Side-chain swaps in a nanobody designed against Rothia MazG

Our target is the NTP pyrophosphohydrolase MazG putative catalytic core domain-containing protein from Rothia.

Target sequence: MLKNDDYVYDMRDDDYYPPHLVQKVADELRKFDELLEAGERDPQKIQARADEVTKNINTLADEFDEEDSEIETVARESIAETFYLILKEYGLEEDFDIEELIAERDW

Starting nanobody, numbered sequentially along the chain: QLQLVESGGGLVQAGGSLRLSCTASGSTYIMGWFRQGPGKEREFVASINWDIGFKYYVDSVKGRFTISRDNAKNTLYLQMNSLKSEDTAVYYCAARSSRKVLRYNHWGKGTRVTVSS

A model of the two together, with the target as the first chain:
């Protein structure tokens, strides 16, 4: 599994992002990592977990807005990169297209 | 000061192809392409993390555009295939110069792409 600080690394030292919201995004991404660490390899179940995580991050986007922040280009890149890095840890990075994996995003 | 110089823009018919290039004068962390169409705000197109090679695309160009790099030349490319009139824009090369820089802080002057129907 990734280390805690490796989930959305580019968001963690930027005062623009409230640290407690960044940690909530990281916690959602860890749920995806945990599924793969547990050995799940069914593409439909992997996609379903990615959809769940992505939809929960959609909800967090409203919390960012309320604290004068935003999931913008750098945050989007960091979230997408974290999904890629998780897949790479288990050798799955060529089995999924990241943009399709997180297609449920509204950020 | 990091300099970004784009080239490769031009006039092309719908369905055609163009390749854009951007040469950087020094090291970068992330490089990307943005575009601004007539009467629109600048929008993200694609990016590449220079070290790990992770590529990210906006949905409207996925499958049609390919971002790539030549490390030896410090050059970023955007191969644009199956061009549509909606792709008409000024295309900007942009960079985050290091991991410490949390926004795209360097921008080229842009190269114009016009897609005729």
């Amino acid at each position: 599994m990734l280390k805690n600080d490796d989930y959305v690394y580019d968001m963690r030292d930027d005062d623009y992002y409230p640290p407690h919201l960044v940690q909530k995004v990281a916690d959602e991404l860890r749920k995806f990592d945990e599924l793969l660490e547990a050995g799940e390899r069914d593409p439909q179940k992997i996609q379903a977990r990615a959809d769940e995580v992505t939809k929960n991050i959609n909800t967090l986007a409203d919390e960012f807005d309320e604290e004068d922040s935003e999931i913008e280009t750098v945050a989007r890149e960091s979230i997408a990169e974290t999904f890629y890095l998780i897949l790479k840890e288990y050798g799955l990075e060529e089995d999924f297209d990241i943009e399709e994996l997180i297609a449920e995003r509204d950020w | 000061q990091l300099q970004l110089v784009e080239s490769g823009g031009g006039l092309v018919q719908a369905g055609g192809s163009l390749r854009l290039s951007c040469t950087a004068s020094g090291s970068t962390y992330i490089m990307g392409w943005f575009r601004q169409g007539p009467g629109k705000e600048r929008e993200f197109v694609a990016s590449i993390n220079w070290d790990i090679g992770f590529k990210y695309y906006v949905d409207s160009v996925k499958g049609r555009f390919t971002i790539s790099r030549d490390n030896a030349k410090n050059t970023l490319y955007l191969q644009m295939n199956s061009l549509k009139s909606e792709d008409t824009a000024v295309y900007y090369c942009a960079a985050r110069s290091s991991r410490k820089v949390l926004r795209y802080n360097h921008w080229g002057k842009g190269t114009r792409v016009t897609v005729s129907s």

Every structure and outcome here is a computational prediction, judged at the interface, and none is measured.

We begin with N49Q/R103V, which scores far below the starting design, our first reference. Originally, the binder's N49 hydrogen-bonds to target E81, and its R103 forms a salt bridge with target D14. The variant cannot be placed reliably on the target, and we can't separate the two swaps.

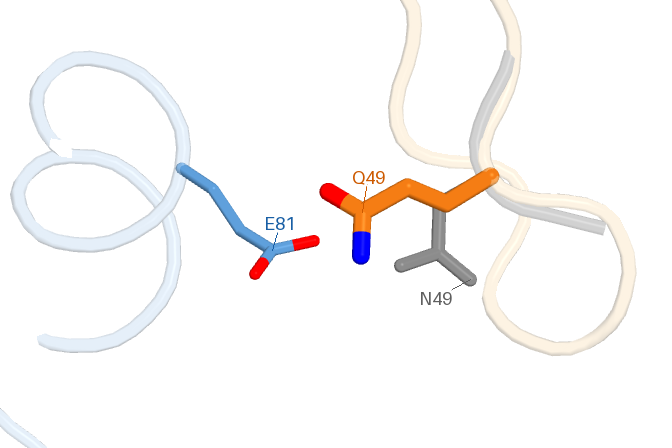
N49Q overlaid on the earlier pose near target E81, with the old side chain gray, the new one orange and the target blue. In every panel, a dashed line is a polar contact in that particular model; only those that persist from model to model count as bonds in the text.

Round two tries R103H alone, and predicted binding is essentially unchanged. Histidine gives up the salt bridge and only grazes target D14 and V74, so that bridge seems dispensable. We keep the reference.

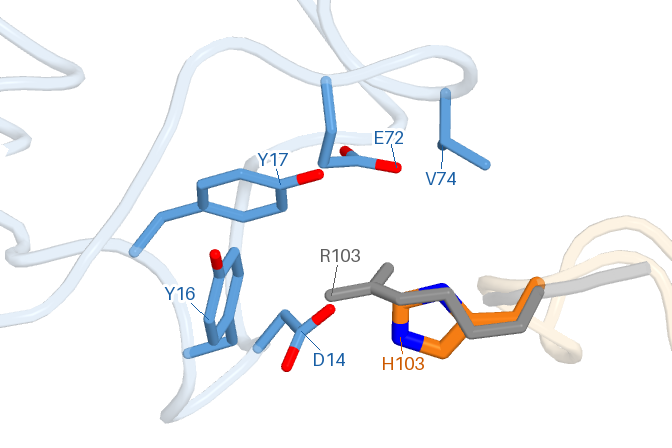
R103H among target D14, Y16, Y17 and V74.

Next, F54Y is predicted to be very harmful. The binder's F54 nestles against target A80, E81, Y84 and I98, all on helices. Tyrosine adds just a hydroxyl, yet no convincing complex emerges, perhaps because this largely nonpolar patch has little room for it.

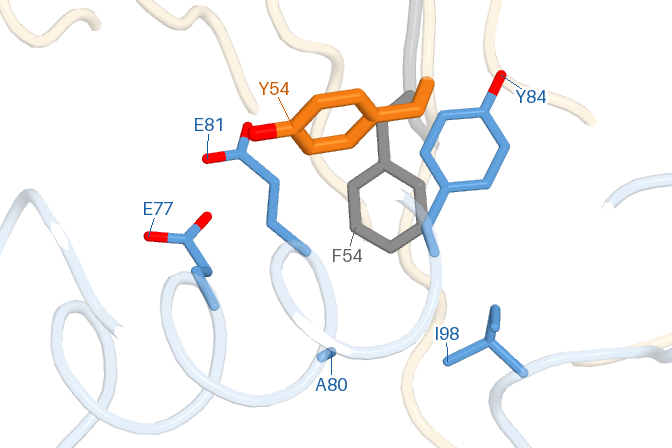
F54Y overlaid on the earlier pose, with target A80, E81, Y84 and I98.

In round four, L102D/R103K looks harmless, scoring about level with the reference, which stays. Aspartate lies against target D14 as leucine did, now pairing like charges, while lysine loses the D14 bridge and just brushes target V74. This stretch of the binder appears forgiving.

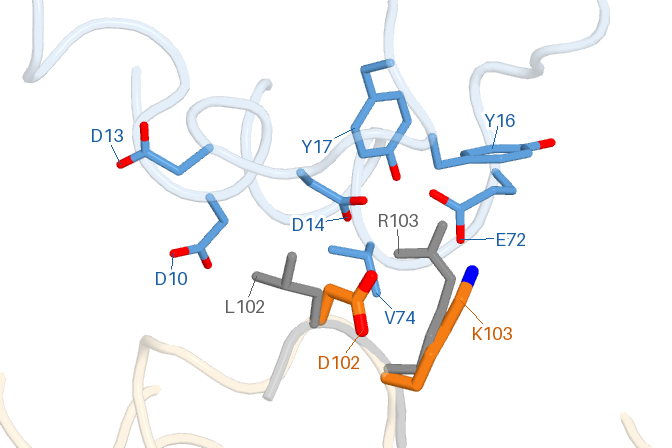
L102D/R103K near target D10, D13, D14 and V74.

With S47D, we expect a much weaker binder. The serine hydrogen-bonds to target E77, and with aspartate there is no dependable pose. Repulsion between two carboxylates is the likely reason.

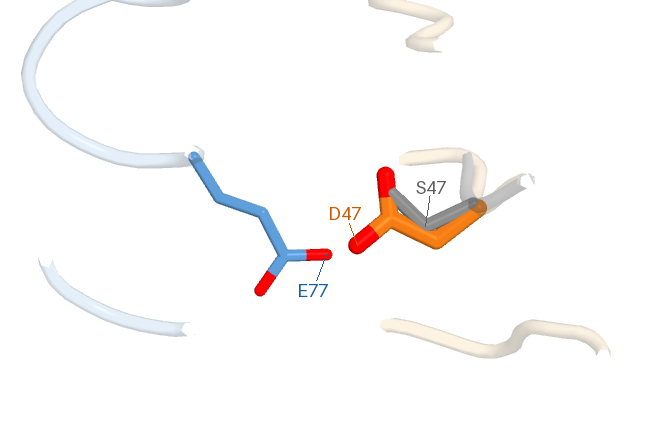
S47D superimposed on the earlier pose beside target E77.

Round six is R99L, and predicted binding is reduced. Arginine rests against target Y9, whereas leucine finds no lasting contact, possibly because it lacks the reach.

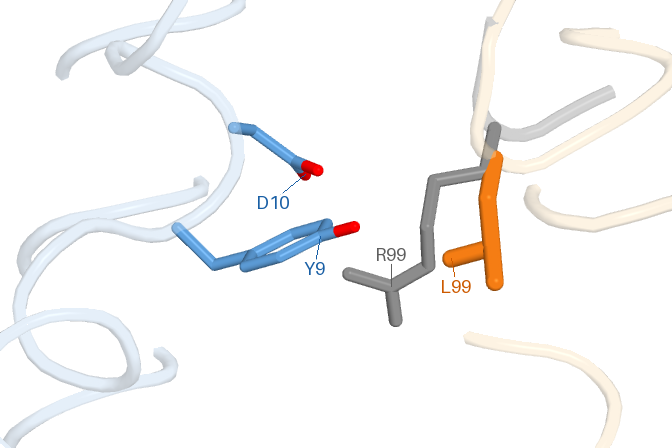
R99L with target Y9 and D10.

Now F54L/R103H, which scores far below the reference. The variant has no reliable placement, so we can't inspect its contacts. Since R103H alone was harmless, suspicion falls on leucine, which probably can't match the flat ring's fit against target A80, Y84 and I98.

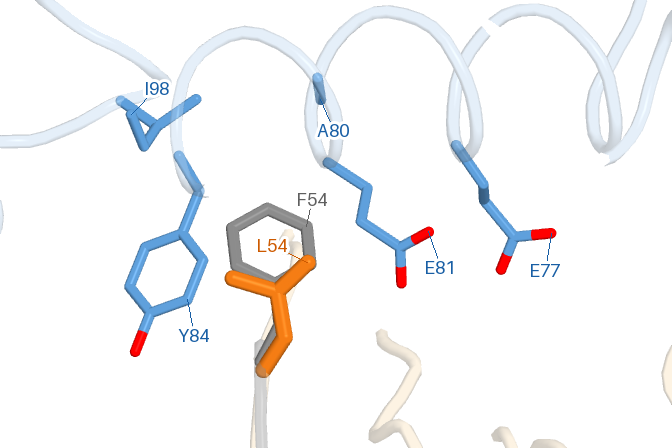
F54L overlaid on the earlier pose, with target A80, E81, Y84 and I98.

Round eight, L102K, is predicted to be helpful and becomes the reference. Where leucine leaned on target D14, lysine hydrogen-bonds to the backbone of target Y9 and touches D10. A flexible, positive side chain plausibly suits this acidic stretch. Elsewhere, binder Y56 gains contact with target E77, while binder Y29 loses its hydrogen bond to D10.

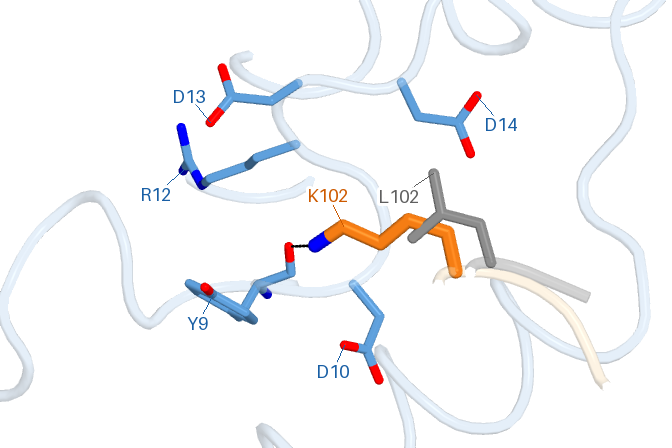
L102K alongside target Y9, D10, R12 and D14.

Then comes Y104N, and predicted binding is greatly reduced. The tyrosine both lies against target E77 and hydrogen-bonds to it, while asparagine, probably too short, holds on to nothing. Other contacts rearrange too, with the salt bridge to target D10 passing from binder R96 to R99.

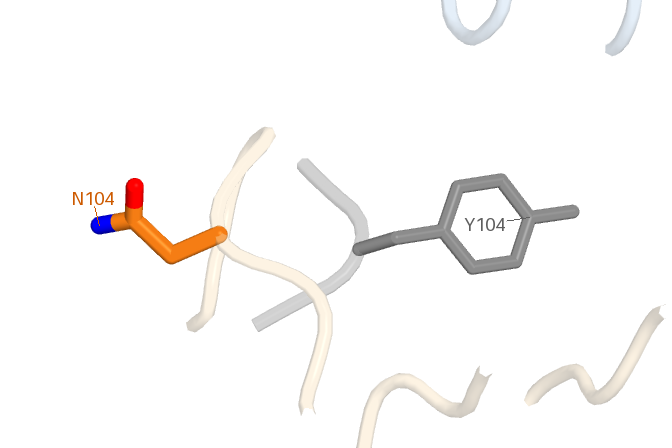
Y104N, with the earlier binder overlaid on the new pose.

In round ten, N49L scores far below the reference. Leucine's side chain can't reproduce asparagine's hydrogen bond to target E81, and the binder's placement becomes uncertain. That suggests the glutamate needs a polar partner here.

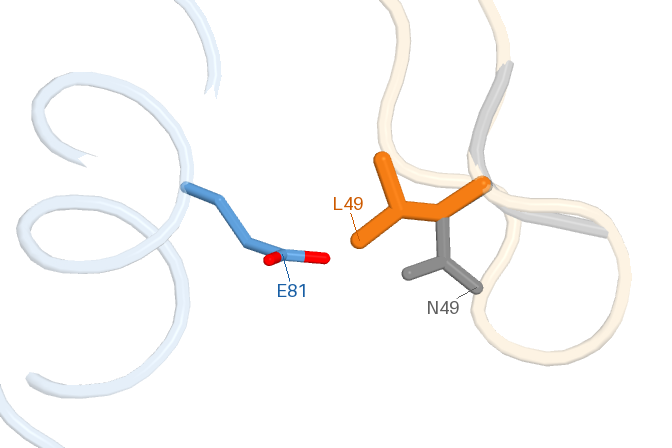
N49L superimposed on the earlier pose beside target E81.

Our next swap is I30R, and predicted binding is improved. Isoleucine hardly reaches target E77, but arginine forms salt bridges with both D10 and E81, apparently long enough to link acids on two target helices. Binder Y29 also recovers its hydrogen bond to D10, while binder K102 lets go of that residue. The reference now carries I30R/L102K.

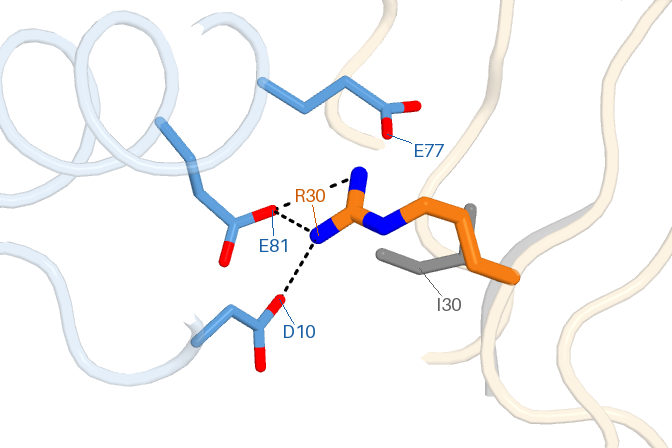
I30R with target D10, E77 and E81.

Round twelve, R30A, is expected to give a far weaker binder. Alanine loses both salt bridges, and binder Y29 comes away from target D10. This supports the idea that the arginine contributes directly and also steadies its neighbor.

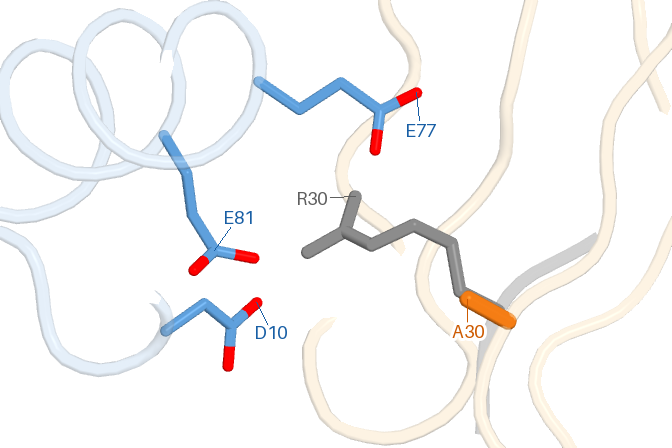
R30A with target D10, E77 and E81.

F54L/R103H now returns on the current reference and is predicted to be very harmful. Again no trustworthy complex appears, so the added positive charges don't seem to make up for losing the phenylalanine's packing.

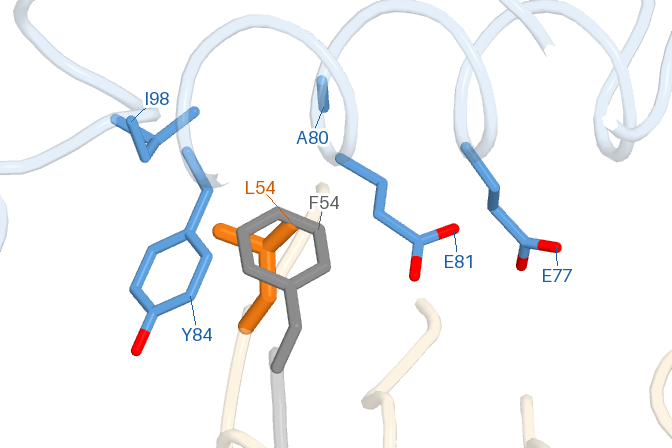
F54L among target A80, E81, Y84 and I98.

In round fourteen, R30S/R96K scores below the reference. Lysine preserves position 96's salt bridge to target D10, but serine loses the bridges to D10 and E81. Binder Y29 and Y56 each lose a hydrogen bond, although binder F44 and I52 gain contacts. Serine is the likelier cause, but this pair doesn't isolate it.

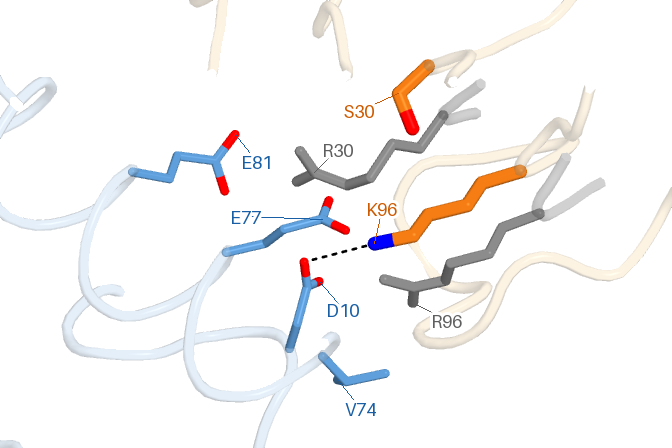
R30S/R96K near target D10, V74, E77 and E81.

With R30Y/K102L, predicted binding is reduced. Tyrosine sits against target E77 and hydrogen-bonds to E81, perhaps only partly replacing arginine's two salt bridges. Leucine touches target D14, as the lysine does in the current reference, and binder R96 gains a bridge to target E77. Each swap removes a positive charge, and either could contribute.

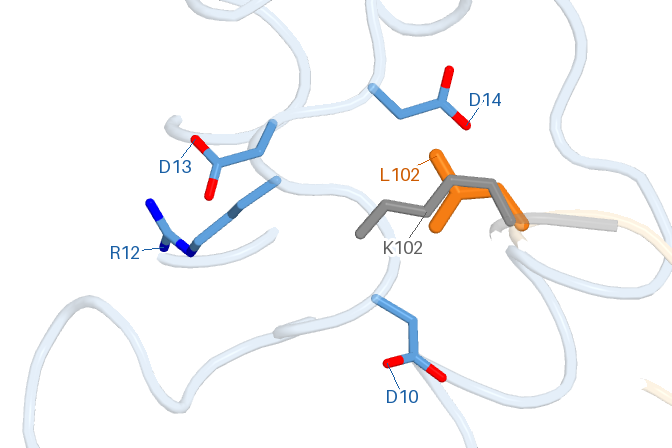
K102L beside target D10, R12, D13 and D14.

Round sixteen brings R30E/R103T, which scores far below the reference. Both arginines had acidic partners, and without them no credible pose emerges. Position 103 has tolerated other swaps, so the likelier problem is a glutamate facing target D10 and E81.

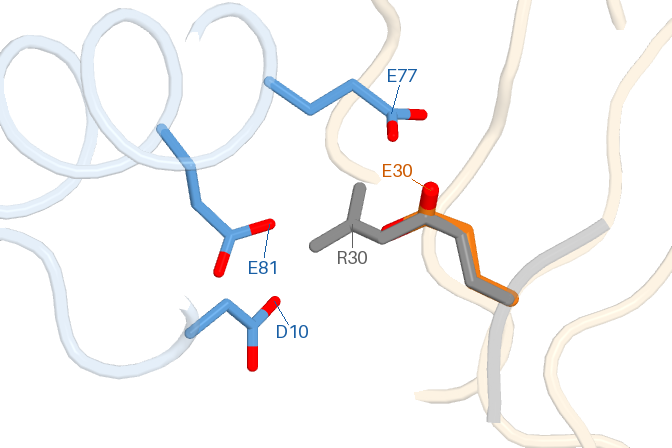
R30E overlaid on the earlier pose, with target D10, E77 and E81.

Next, N49R/V101A is expected to be a stronger binder, and both swaps enter the reference. Arginine replaces the hydrogen bond to target E81 with a salt bridge and lies along that residue, while binder I52 loses touch with it. Neither valine nor alanine at binder position 101 makes a persistent target contact. The new charge pair probably explains the gain, though neither swap is tested alone.

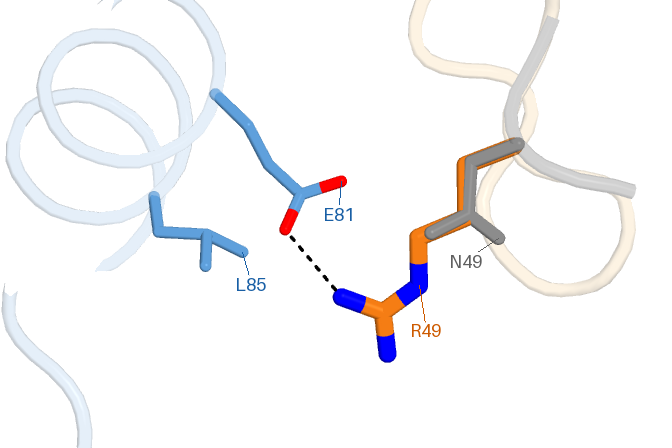
N49R with target E81 and L85.

In round eighteen, R49L is predicted to be very harmful. Leucine still touches target E81 but can't form the salt bridge, so contact alone seems insufficient. The changes spread: binder R30 shifts from target D10 to E77, and binder Y29 loses D10 as well.

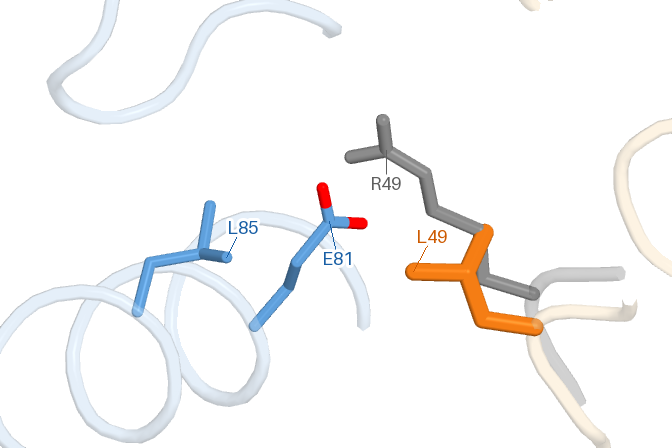
R49L with target E81 and L85.

The best design, then, comes from round seventeen. It carries I30R/N49R/V101A/L102K, scores far above the start and has a confidently predicted interface.

Final sequence: QLQLVESGGGLVQAGGSLRLSCTASGSTYRMGWFRQGPGKEREFVASIRWDIGFKYYVDSVKGRFTISRDNAKNTLYLQMNSLKSEDTAVYYCAARSSRKAKRYNHWGKGTRVTVSS

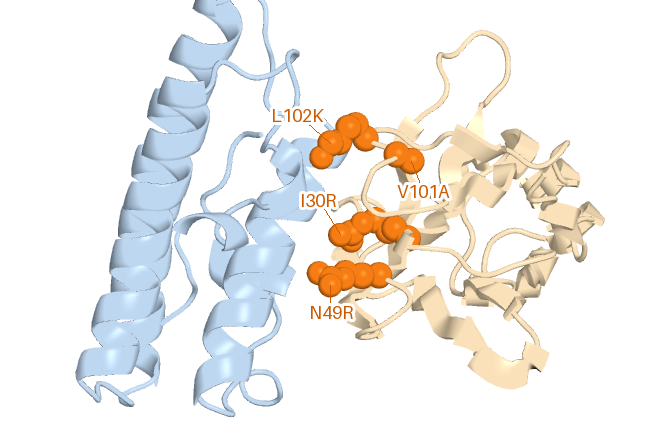
The whole final complex, with the target pale blue, the binder pale orange and side chains that differ from the start as orange spheres.

So what does this target want? The predictions favor long, positive side chains placed against its acids: arginine at binder position 30 spanning target D10 and E81, arginine at 49 pairing with E81, and lysine at 102 beside the target's R12 to D14 loop. Placement appears to matter, since binder R103 can give up its salt bridge at little predicted cost.

They also favor keeping the binder's F54 on the patch around target A80, Y84 and I98, its S47 and Y104 as hydrogen-bond partners for target E77, and its R99 against target Y9. On the binder, they argue against an acid at 47 and probably at 30, small side chains at 30, leucine at 49 or 99, asparagine at 104, and even modest changes to the phenylalanine at 54.